# Reading mutations at a nanobody interface with a dynein light chain

The starting design is a nanobody of 113 residues, set against a helical face of a dynein light chain from Stentor coeruleus.

Target sequence: MQSLEKTKEELKDILDSLVGRMTNSRQQWTEDEISQLSVEVPQKVVEELYSSNKNFKFCAVCTITKKTQSSLHINSACMWNAERDGFISTQAENALFFCIVNVFAVGI

Starting nanobody: EVQLVESGGGVVQPGGSLRLSCVASRITVRDNWMAWYRQTPGNQRDWLATILLSAFPLYADSVKGRFTVSRDNAKNTVYLQMNSLRPEDTALYYCRDENNNYWGQGTLVTVSS

The predicted pose of the binder on its target:
Amino acid sequence: MQSLEKTKEELKDILDSLVGRMTNSRQQWTEDEISQLSVEVPQKVVEELYSSNKNFKFCAVCTITKKTQSSLHINSACMWNAERDGFISTQAENALFFCIVNVFAVGI
Amino acid sequence: EVQLVESGGGVVQPGGSLRLSCVASRITVRDNWMAWYRQTPGNQRDWLATILLSAFPLYADSVKGRFTVSRDNAKNTVYLQMNSLRPEDTALYYCRDENNNYWGQGTLVTVSS
């Protein structure tokens, strides 16, 4: 019906909007609130992505890092079916931190 | 200049329904994340729903199942169908272009017996 690339664009649209809004849901953040965000974001992400497309199993990883002078490198590798499986990611920010979400979608 | 004009607000009894409209000019609703917010006096604006580029809807937990966001690309209009209205839904309702941060002027919804 629809290509994998078109499907990934639709999933990315959801991912970008959801993570952006959640990352900017407060003006001030305690450490406990940031920790709770790191739990809630991947949960909400996989819920909404699955609601939009039942043809995948989803795995999401959320990384939150404060805006400091340190560099951060995140990499992945997948041995899968490139015709049916895919990877999308987003990076959102506020004044205090970056919120990075990596999503692996494995075709059923 | 971009304009977002909300309409459809009014007074309705608890359990009733209303449909809000947001007509956009100088932006295309299909190409932007279009959202609905509401605000009660003394409080910040609360996010309610967003319609994404693919027309996929996102909802706040507080309105999921009662409110439906949709759009008509030919009329460049976004809608919020509000069902099973409650007194706590009384607020000023705003349309927002999330990508460009434009807001409408708002339309008032009052839910009272």

Residues are numbered sequentially along each chain, without an antibody scheme. All structures and changes in binding described here come from computation, not from experiment.

The nanobody leans mainly on CDR2. Its Leu52 rests against the target's Asp13 and Ile14, Leu53 touches Asp13 and forms a backbone hydrogen bond with it, and Ser54 meets Glu10. Further along the loop, Phe56 covers the target's Ile14, Ser51 and Ser52, while Leu58 lies against Glu48.

In CDR1, Trp33 hydrogen-bonds to the target's Asp13 and contacts Asp16 and Ser17. From the framework, Trp47 meets the target's Arg21, Asp61 forms a salt bridge with Lys44, and Lys64 pairs with Glu48 while sitting near the like-charged Lys44.

Every mutation is in the nanobody. Each variant is built on and compared with the current lead, the best design so far.

## 1. Position 58

Changing leucine 58 to isoleucine is predicted to weaken binding greatly. Leu58 lies against the target's Glu48, but the variant has no reliable placement. Isoleucine branches closer to the backbone, which this loop may accommodate poorly. The starting design stays.

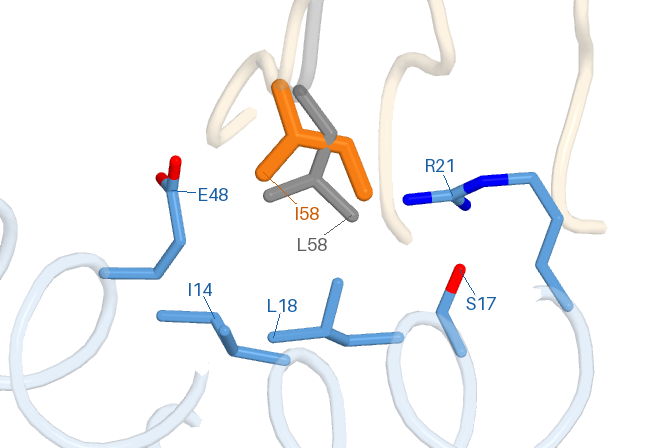
Leucine 58 (old, gray) to isoleucine (new, orange), with the target's Ile14, Ser17, Arg21 and Glu48 in blue. These views use one predicted model apiece and draw its polar contacts as dashes; the discussion ignores those that don't recur across predictions.

## 2. Position 56

With phenylalanine 56 to histidine, the design is predicted to bind better. The new ring keeps contact with the target's Ile14 and Ser52, gives up Ser51, and hydrogen-bonds to Glu48. The nanobody's Leu52 also reaches the target's Ser17. Histidine probably suits this mixed surface because it offers both a flat face and polar nitrogens. This variant becomes the current lead.

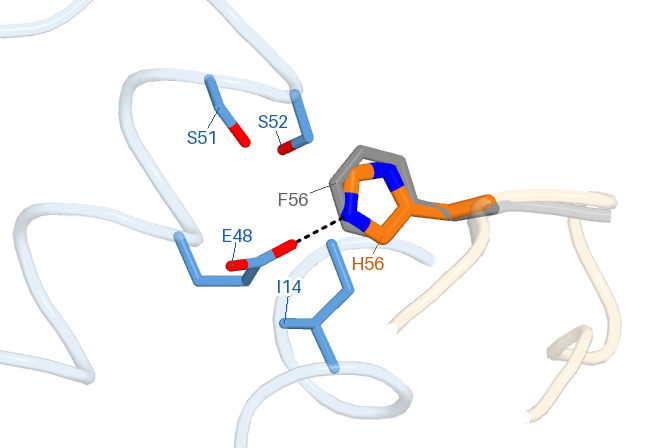
Phenylalanine 56 to histidine, with target residues Ile14, Glu48, Ser51 and Ser52.

## 3. Position 58

Leucine 58 to isoleucine, now alongside His56, ranks lower. Both side chains touch the target's Glu48, so the contacts do not explain the drop. Leucine is kept.

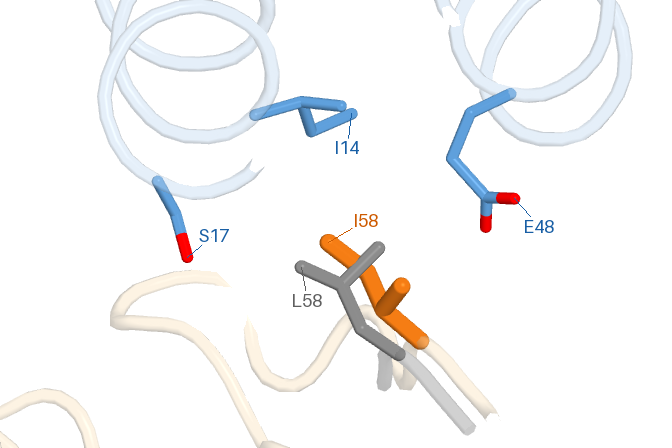
Leucine 58 to isoleucine, beside the target's Ile14, Ser17 and Glu48.

## 4. Position 52

The modelled interaction gets weaker with leucine 52 to valine. Leu52 spans the target's Asp13, Ile14 and Ser17, whereas Val52 only grazes Glu47 in a different binding arrangement. A shorter side chain may not reach the original patch from the loop as it stands. The lead is unchanged.

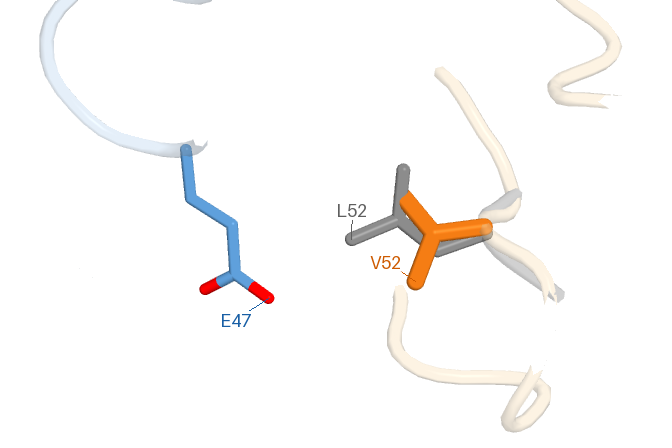
Leucine 52 to valine near the target's Glu47, with the old binder overlaid on the new pose.

## 5. Position 57

Proline 57 to leucine is predicted to be strongly deleterious. Pro57 only brushes the target's Glu48, and Leu57 has an equally faint contact with Lys44 after the nanobody relocates. Proline restricts the backbone, so its value probably lies in shaping CDR2. It stays.

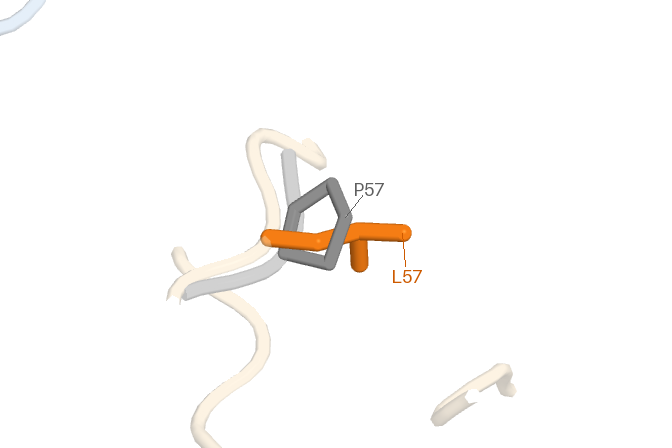
Proline 57 to leucine, with the old binder overlaid on the new pose and no target residue close enough to draw.

## 6. Positions 52, 54 and 98

This variant combines leucine 52 to isoleucine, serine 54 to glutamate and glutamate 98 to leucine, and it ranks far lower. No dependable pose emerges. In the lead, Glu98 of CDR3 forms a salt bridge with the target's Arg21, which leucine cannot make. Glu54 would also put negative charge beside the target's Glu10. Either could contribute, as could the reshaped residue 52, and none is kept.

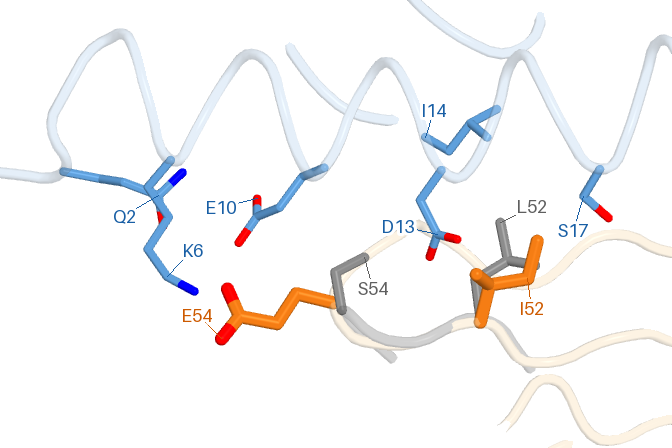
Leucine 52 to isoleucine and serine 54 to glutamate, overlaid on the earlier pose near the target's Glu10, Asp13 and Ile14.

## 7. Positions 33 and 98

Together, tryptophan 33 to phenylalanine and glutamate 98 to aspartate are predicted to bind much worse. The docking becomes uncertain. Phenylalanine lacks the ring NH that can donate a hydrogen bond to the target's Asp13, and the shorter aspartate may fall short of Arg21. The two effects cannot be separated, and both mutations are dropped.

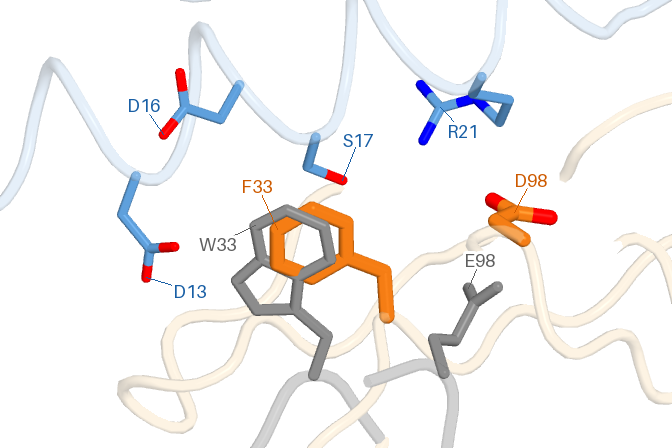
Tryptophan 33 to phenylalanine and glutamate 98 to aspartate, with the target's Asp13, Asp16, Ser17 and Arg21.

## 8. Positions 32, 56 and 101

Asparagine 32 to serine, histidine 56 to arginine and asparagine 101 to glycine give a far weaker modelled interaction. Positions 32 and 101 have no consistent target contact before or after. The nanobody docks differently, with Arg56 leaving histidine's partners to pair with the target's Glu47, close to the positive Lys44. A new salt bridge evidently need not improve a design, and the lead stands.

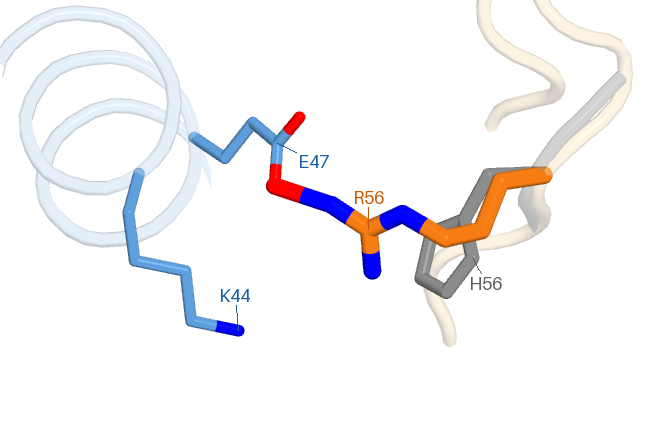
Histidine 56 to arginine near the target's Lys44 and Glu47, with the old binder overlaid on the new pose.

## 9. Positions 52 and 98

Leucine 52 to tryptophan with glutamate 98 to aspartate ranks much lower. The model finds no convincing placement. Tryptophan may be too bulky for the space by the target's Asp13 and Ile14, though the shortened partner for Arg21 could also be responsible. Neither is retained.

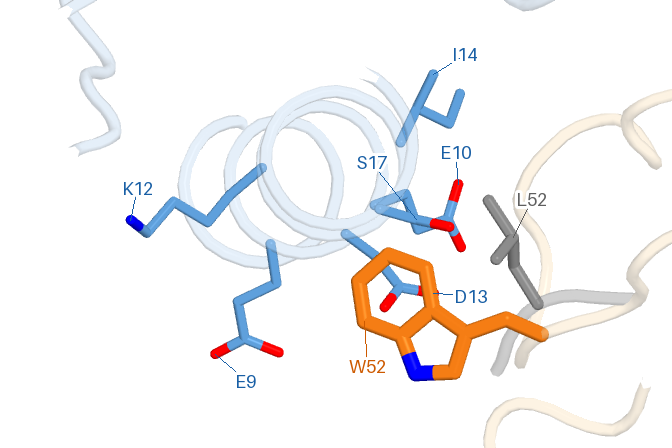
Leucine 52 to tryptophan, overlaid on the earlier pose near the target's Asp13, Ile14 and Ser17.

## 10. Positions 53 and 54

Leucine 53 to isoleucine and serine 54 to histidine are jointly predicted to be beneficial. Ile53 keeps the backbone hydrogen bond to the target's Asp13 but no longer packs against it. Where Ser54 touched only the target's Glu10, His54 lies against Glu9, Glu10 and Asp13, bonding to Asp13 through both backbone and side chain. A ring that donates hydrogen bonds plausibly suits this acidic patch, although neither mutation is tested alone. Both enter the current lead.

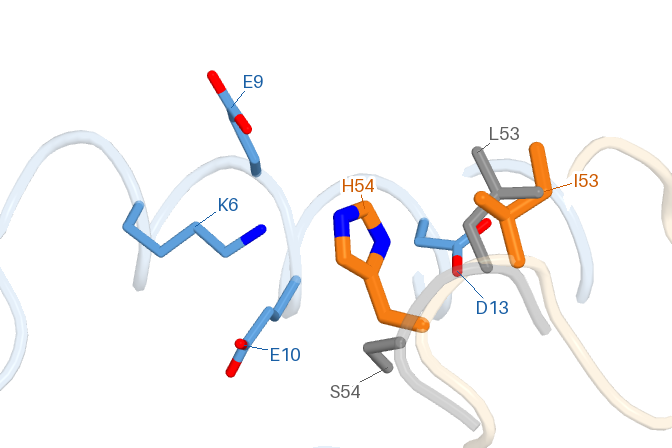
Leucine 53 to isoleucine and serine 54 to histidine, with the target's Glu9, Glu10 and Asp13.

## 11. Positions 52 and 58

Pairing leucine 52 to valine with leucine 58 to isoleucine is predicted to weaken binding sharply. The leucines contact the target around Ile14 and Glu48 respectively, while the variant has no trustworthy pose. Two side chains that branch next to the backbone may strain this loop. The lead keeps both leucines.

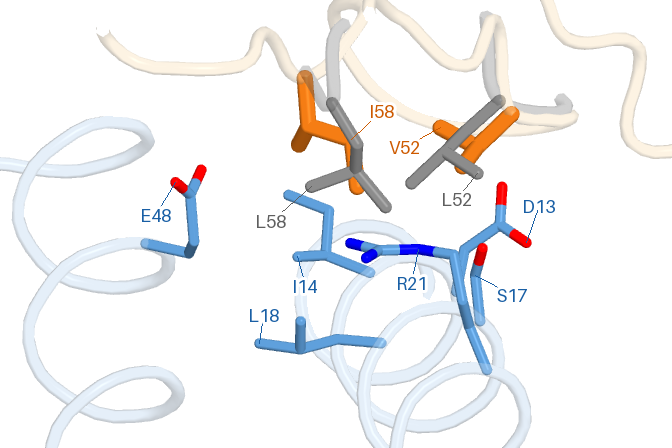
Leucine 52 to valine and leucine 58 to isoleucine, with the target's Asp13, Ile14, Ser17 and Glu48.

## 12. Positions 52, 57 and 58

With leucine 52 to valine, proline 57 to isoleucine and leucine 58 to isoleucine, the design ranks far below the lead. The nanobody sits differently: Val52 skims the target's Glu47, Ile58 meets Glu47 and Tyr50, and Ile57 has no lasting partner. Replacing the proline does not rescue the previous pair, and the variant is discarded.

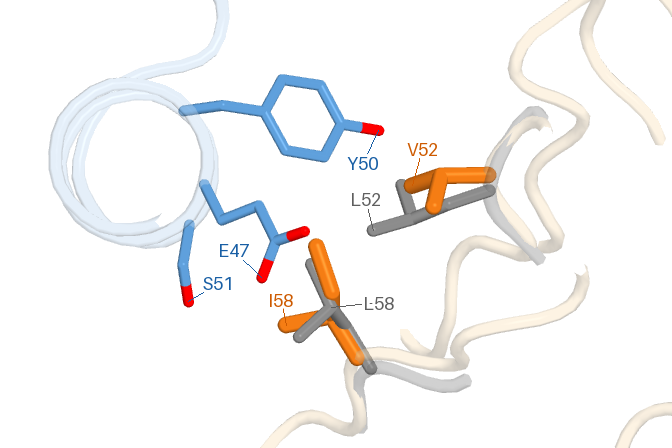
Leucine 52 to valine and leucine 58 to isoleucine near the target's Glu47, Tyr50 and Ser51, with the old binder overlaid on the new pose.

## 13. Positions 33, 52 and 58

Tryptophan 33 to leucine, leucine 52 to proline and leucine 58 to phenylalanine are predicted to be highly deleterious together. Leu33 and Pro52 retain only contact with the target's Asp13, and the hydrogen bond from position 33 disappears. As the pose shifts, Phe58 lands on the target's Ile14 and Ser17, and His56 loses Ile14, Glu48 and Ser52. A new backbone hydrogen bond from Ala55 to the target's Asp13 apparently cannot compensate. The lead remains.

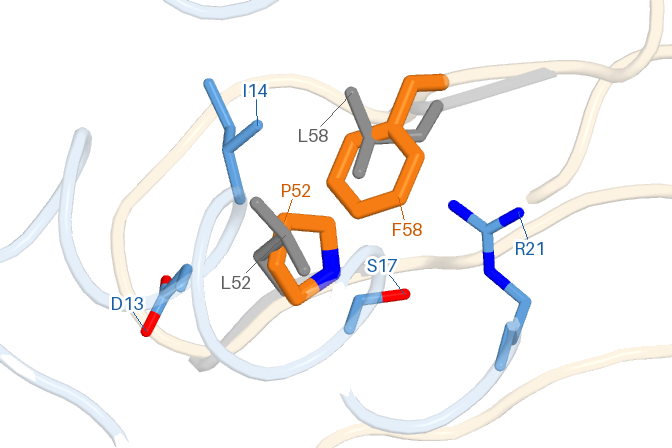
Leucine 52 to proline and leucine 58 to phenylalanine near the target's Asp13, Ile14 and Ser17, with the old binder overlaid on the new pose.

## 14. Positions 52, 56 and 98

The modelled interaction gets much weaker with leucine 52 to phenylalanine, histidine 56 to aspartate and glutamate 98 to arginine. No clear pose remains. In the lead's arrangement, Asp56 would face the target's Glu48 and Arg98 its Arg21, turning two attractions into likely repulsions. Phe52 may add crowding. All three are set aside.

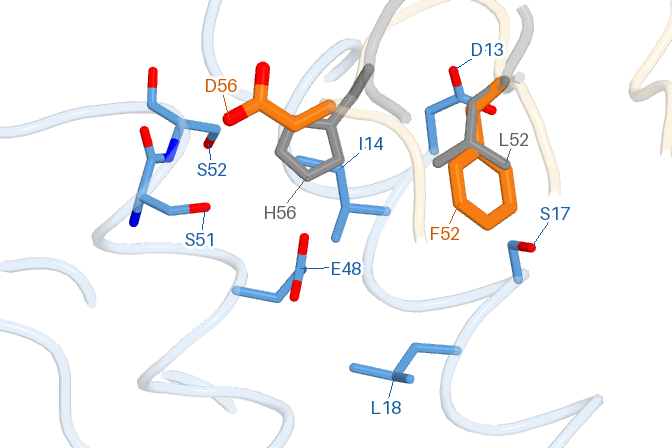
Leucine 52 to phenylalanine and histidine 56 to aspartate, overlaid on the earlier pose near the target's Asp13, Ile14 and Glu48.

## 15. Positions 52, 55 and 58

Combining leucine 52 to valine, alanine 55 to glycine and leucine 58 to isoleucine is predicted to strengthen binding. Val52 holds the target's Asp13 and Ile14 but not Ser17, and Ile58 stays against Glu48. His54 trades contact with the target's Glu9 for Ile14 and gains a hydrogen bond to the Glu10 backbone.

The only difference from variant 11 is Gly55, so glycine accounts for the reversal, although position 55 has no consistent target contact with either residue. Its backbone freedom probably lets the loop accommodate the two branched side chains. Its effect without them is untested. All three mutations pass into the current lead.

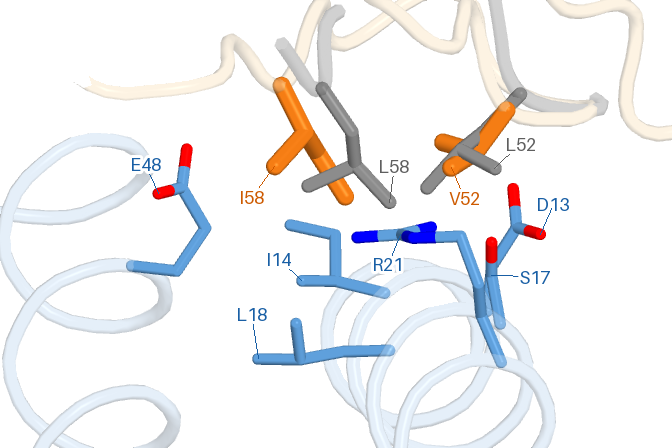
Leucine 52 to valine and leucine 58 to isoleucine, beside the target's Asp13, Ile14, Ser17 and Glu48.

## 16. Positions 53 and 57

A variant with isoleucine 53 to phenylalanine and proline 57 to arginine is predicted to bind far worse. The nanobody moves, position 53 loses its backbone hydrogen bond to the target's Asp13, and neither new residue finds a stable partner. Losing proline may be enough, as variant 5 suggests. Neither mutation is adopted.

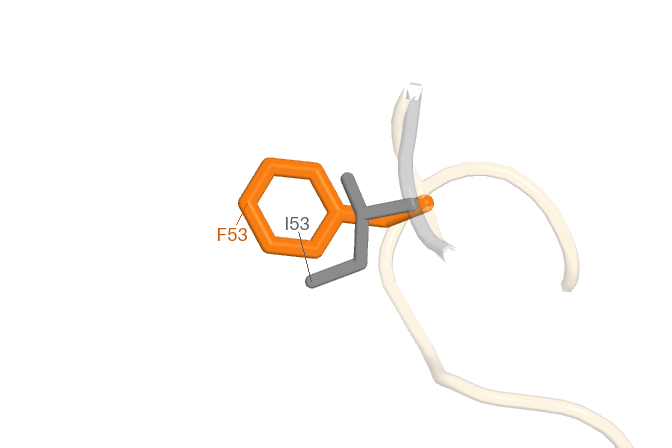
Isoleucine 53 to phenylalanine, with the old binder overlaid on the new pose and no target residue in drawing range.

## 17. Positions 53 and 59

Isoleucine 53 to leucine plus tyrosine 59 to methionine ranks much lower. The pose changes and the bond from position 53 to the target's Asp13 is lost, although leucine made it in earlier designs. Position 59 has no regular target contact either way, so the contacts leave the cause open. The lead is retained.

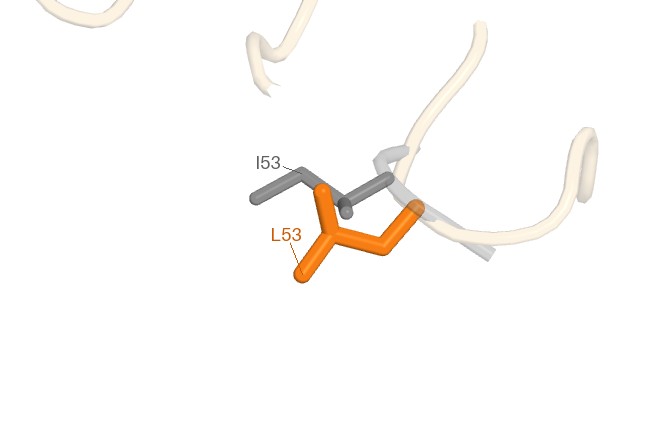
Isoleucine 53 to leucine, with the old binder overlaid on the new pose and no target residue near enough to show.

## 18. Position 52

Valine 52 to lysine is predicted to weaken binding severely. Val52 nestles against the target's Asp13 and Ile14, whereas the lysine variant cannot be placed reliably. Despite the nearby acid, a long, charged side chain probably fits poorly against Ile14. Valine stays.

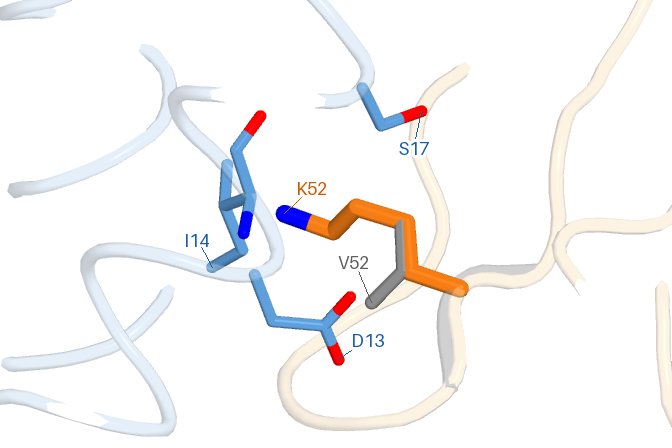
Valine 52 to lysine, overlaid on the earlier pose near the target's Asp13, Ile14 and Ser17.

## What this target wants from a binder

The best design is variant 15, which ranks far above the start and has a confidently predicted interface. It carries Val52, Ile53, His54, Gly55, His56 and Ile58, all in CDR2.

Final nanobody: EVQLVESGGGVVQPGGSLRLSCVASRITVRDNWMAWYRQTPGNQRDWLATIVIHGHPIYADSVKGRFTVSRDNAKNTVYLQMNSLRPEDTALYYCRDENNNYWGQGTLVTVSS

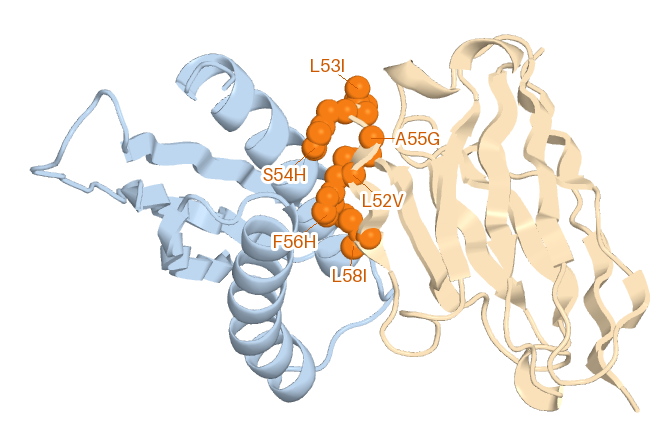
The final complex, with the target pale blue, the binder pale orange and side chains that differ from the start as orange spheres.

The predictions favor hydrogen-bond donors around the target's Asp13, supplied by Trp33, His54 and the backbone at positions 53 and 54. They favor histidine at 56, where one ring can touch the target's Ile14 and bond to Glu48. Trp47, never varied, rests against the target's Arg21.

Positions 52 and 58 appear to need modest aliphatic side chains, facing the target's Ile14 and Glu48 respectively. Valine and isoleucine are favored there only in company with Gly55, and every variant replacing Pro57 ranks far lower, so loop shape seems to matter alongside direct contact.

The predictions argue against lysine at 52. More tentatively, since these mutations come only in combinations, they discourage bulky rings at 52, acidic residues at 54 or 56, arginine at 56, and replacing Trp33 or Glu98.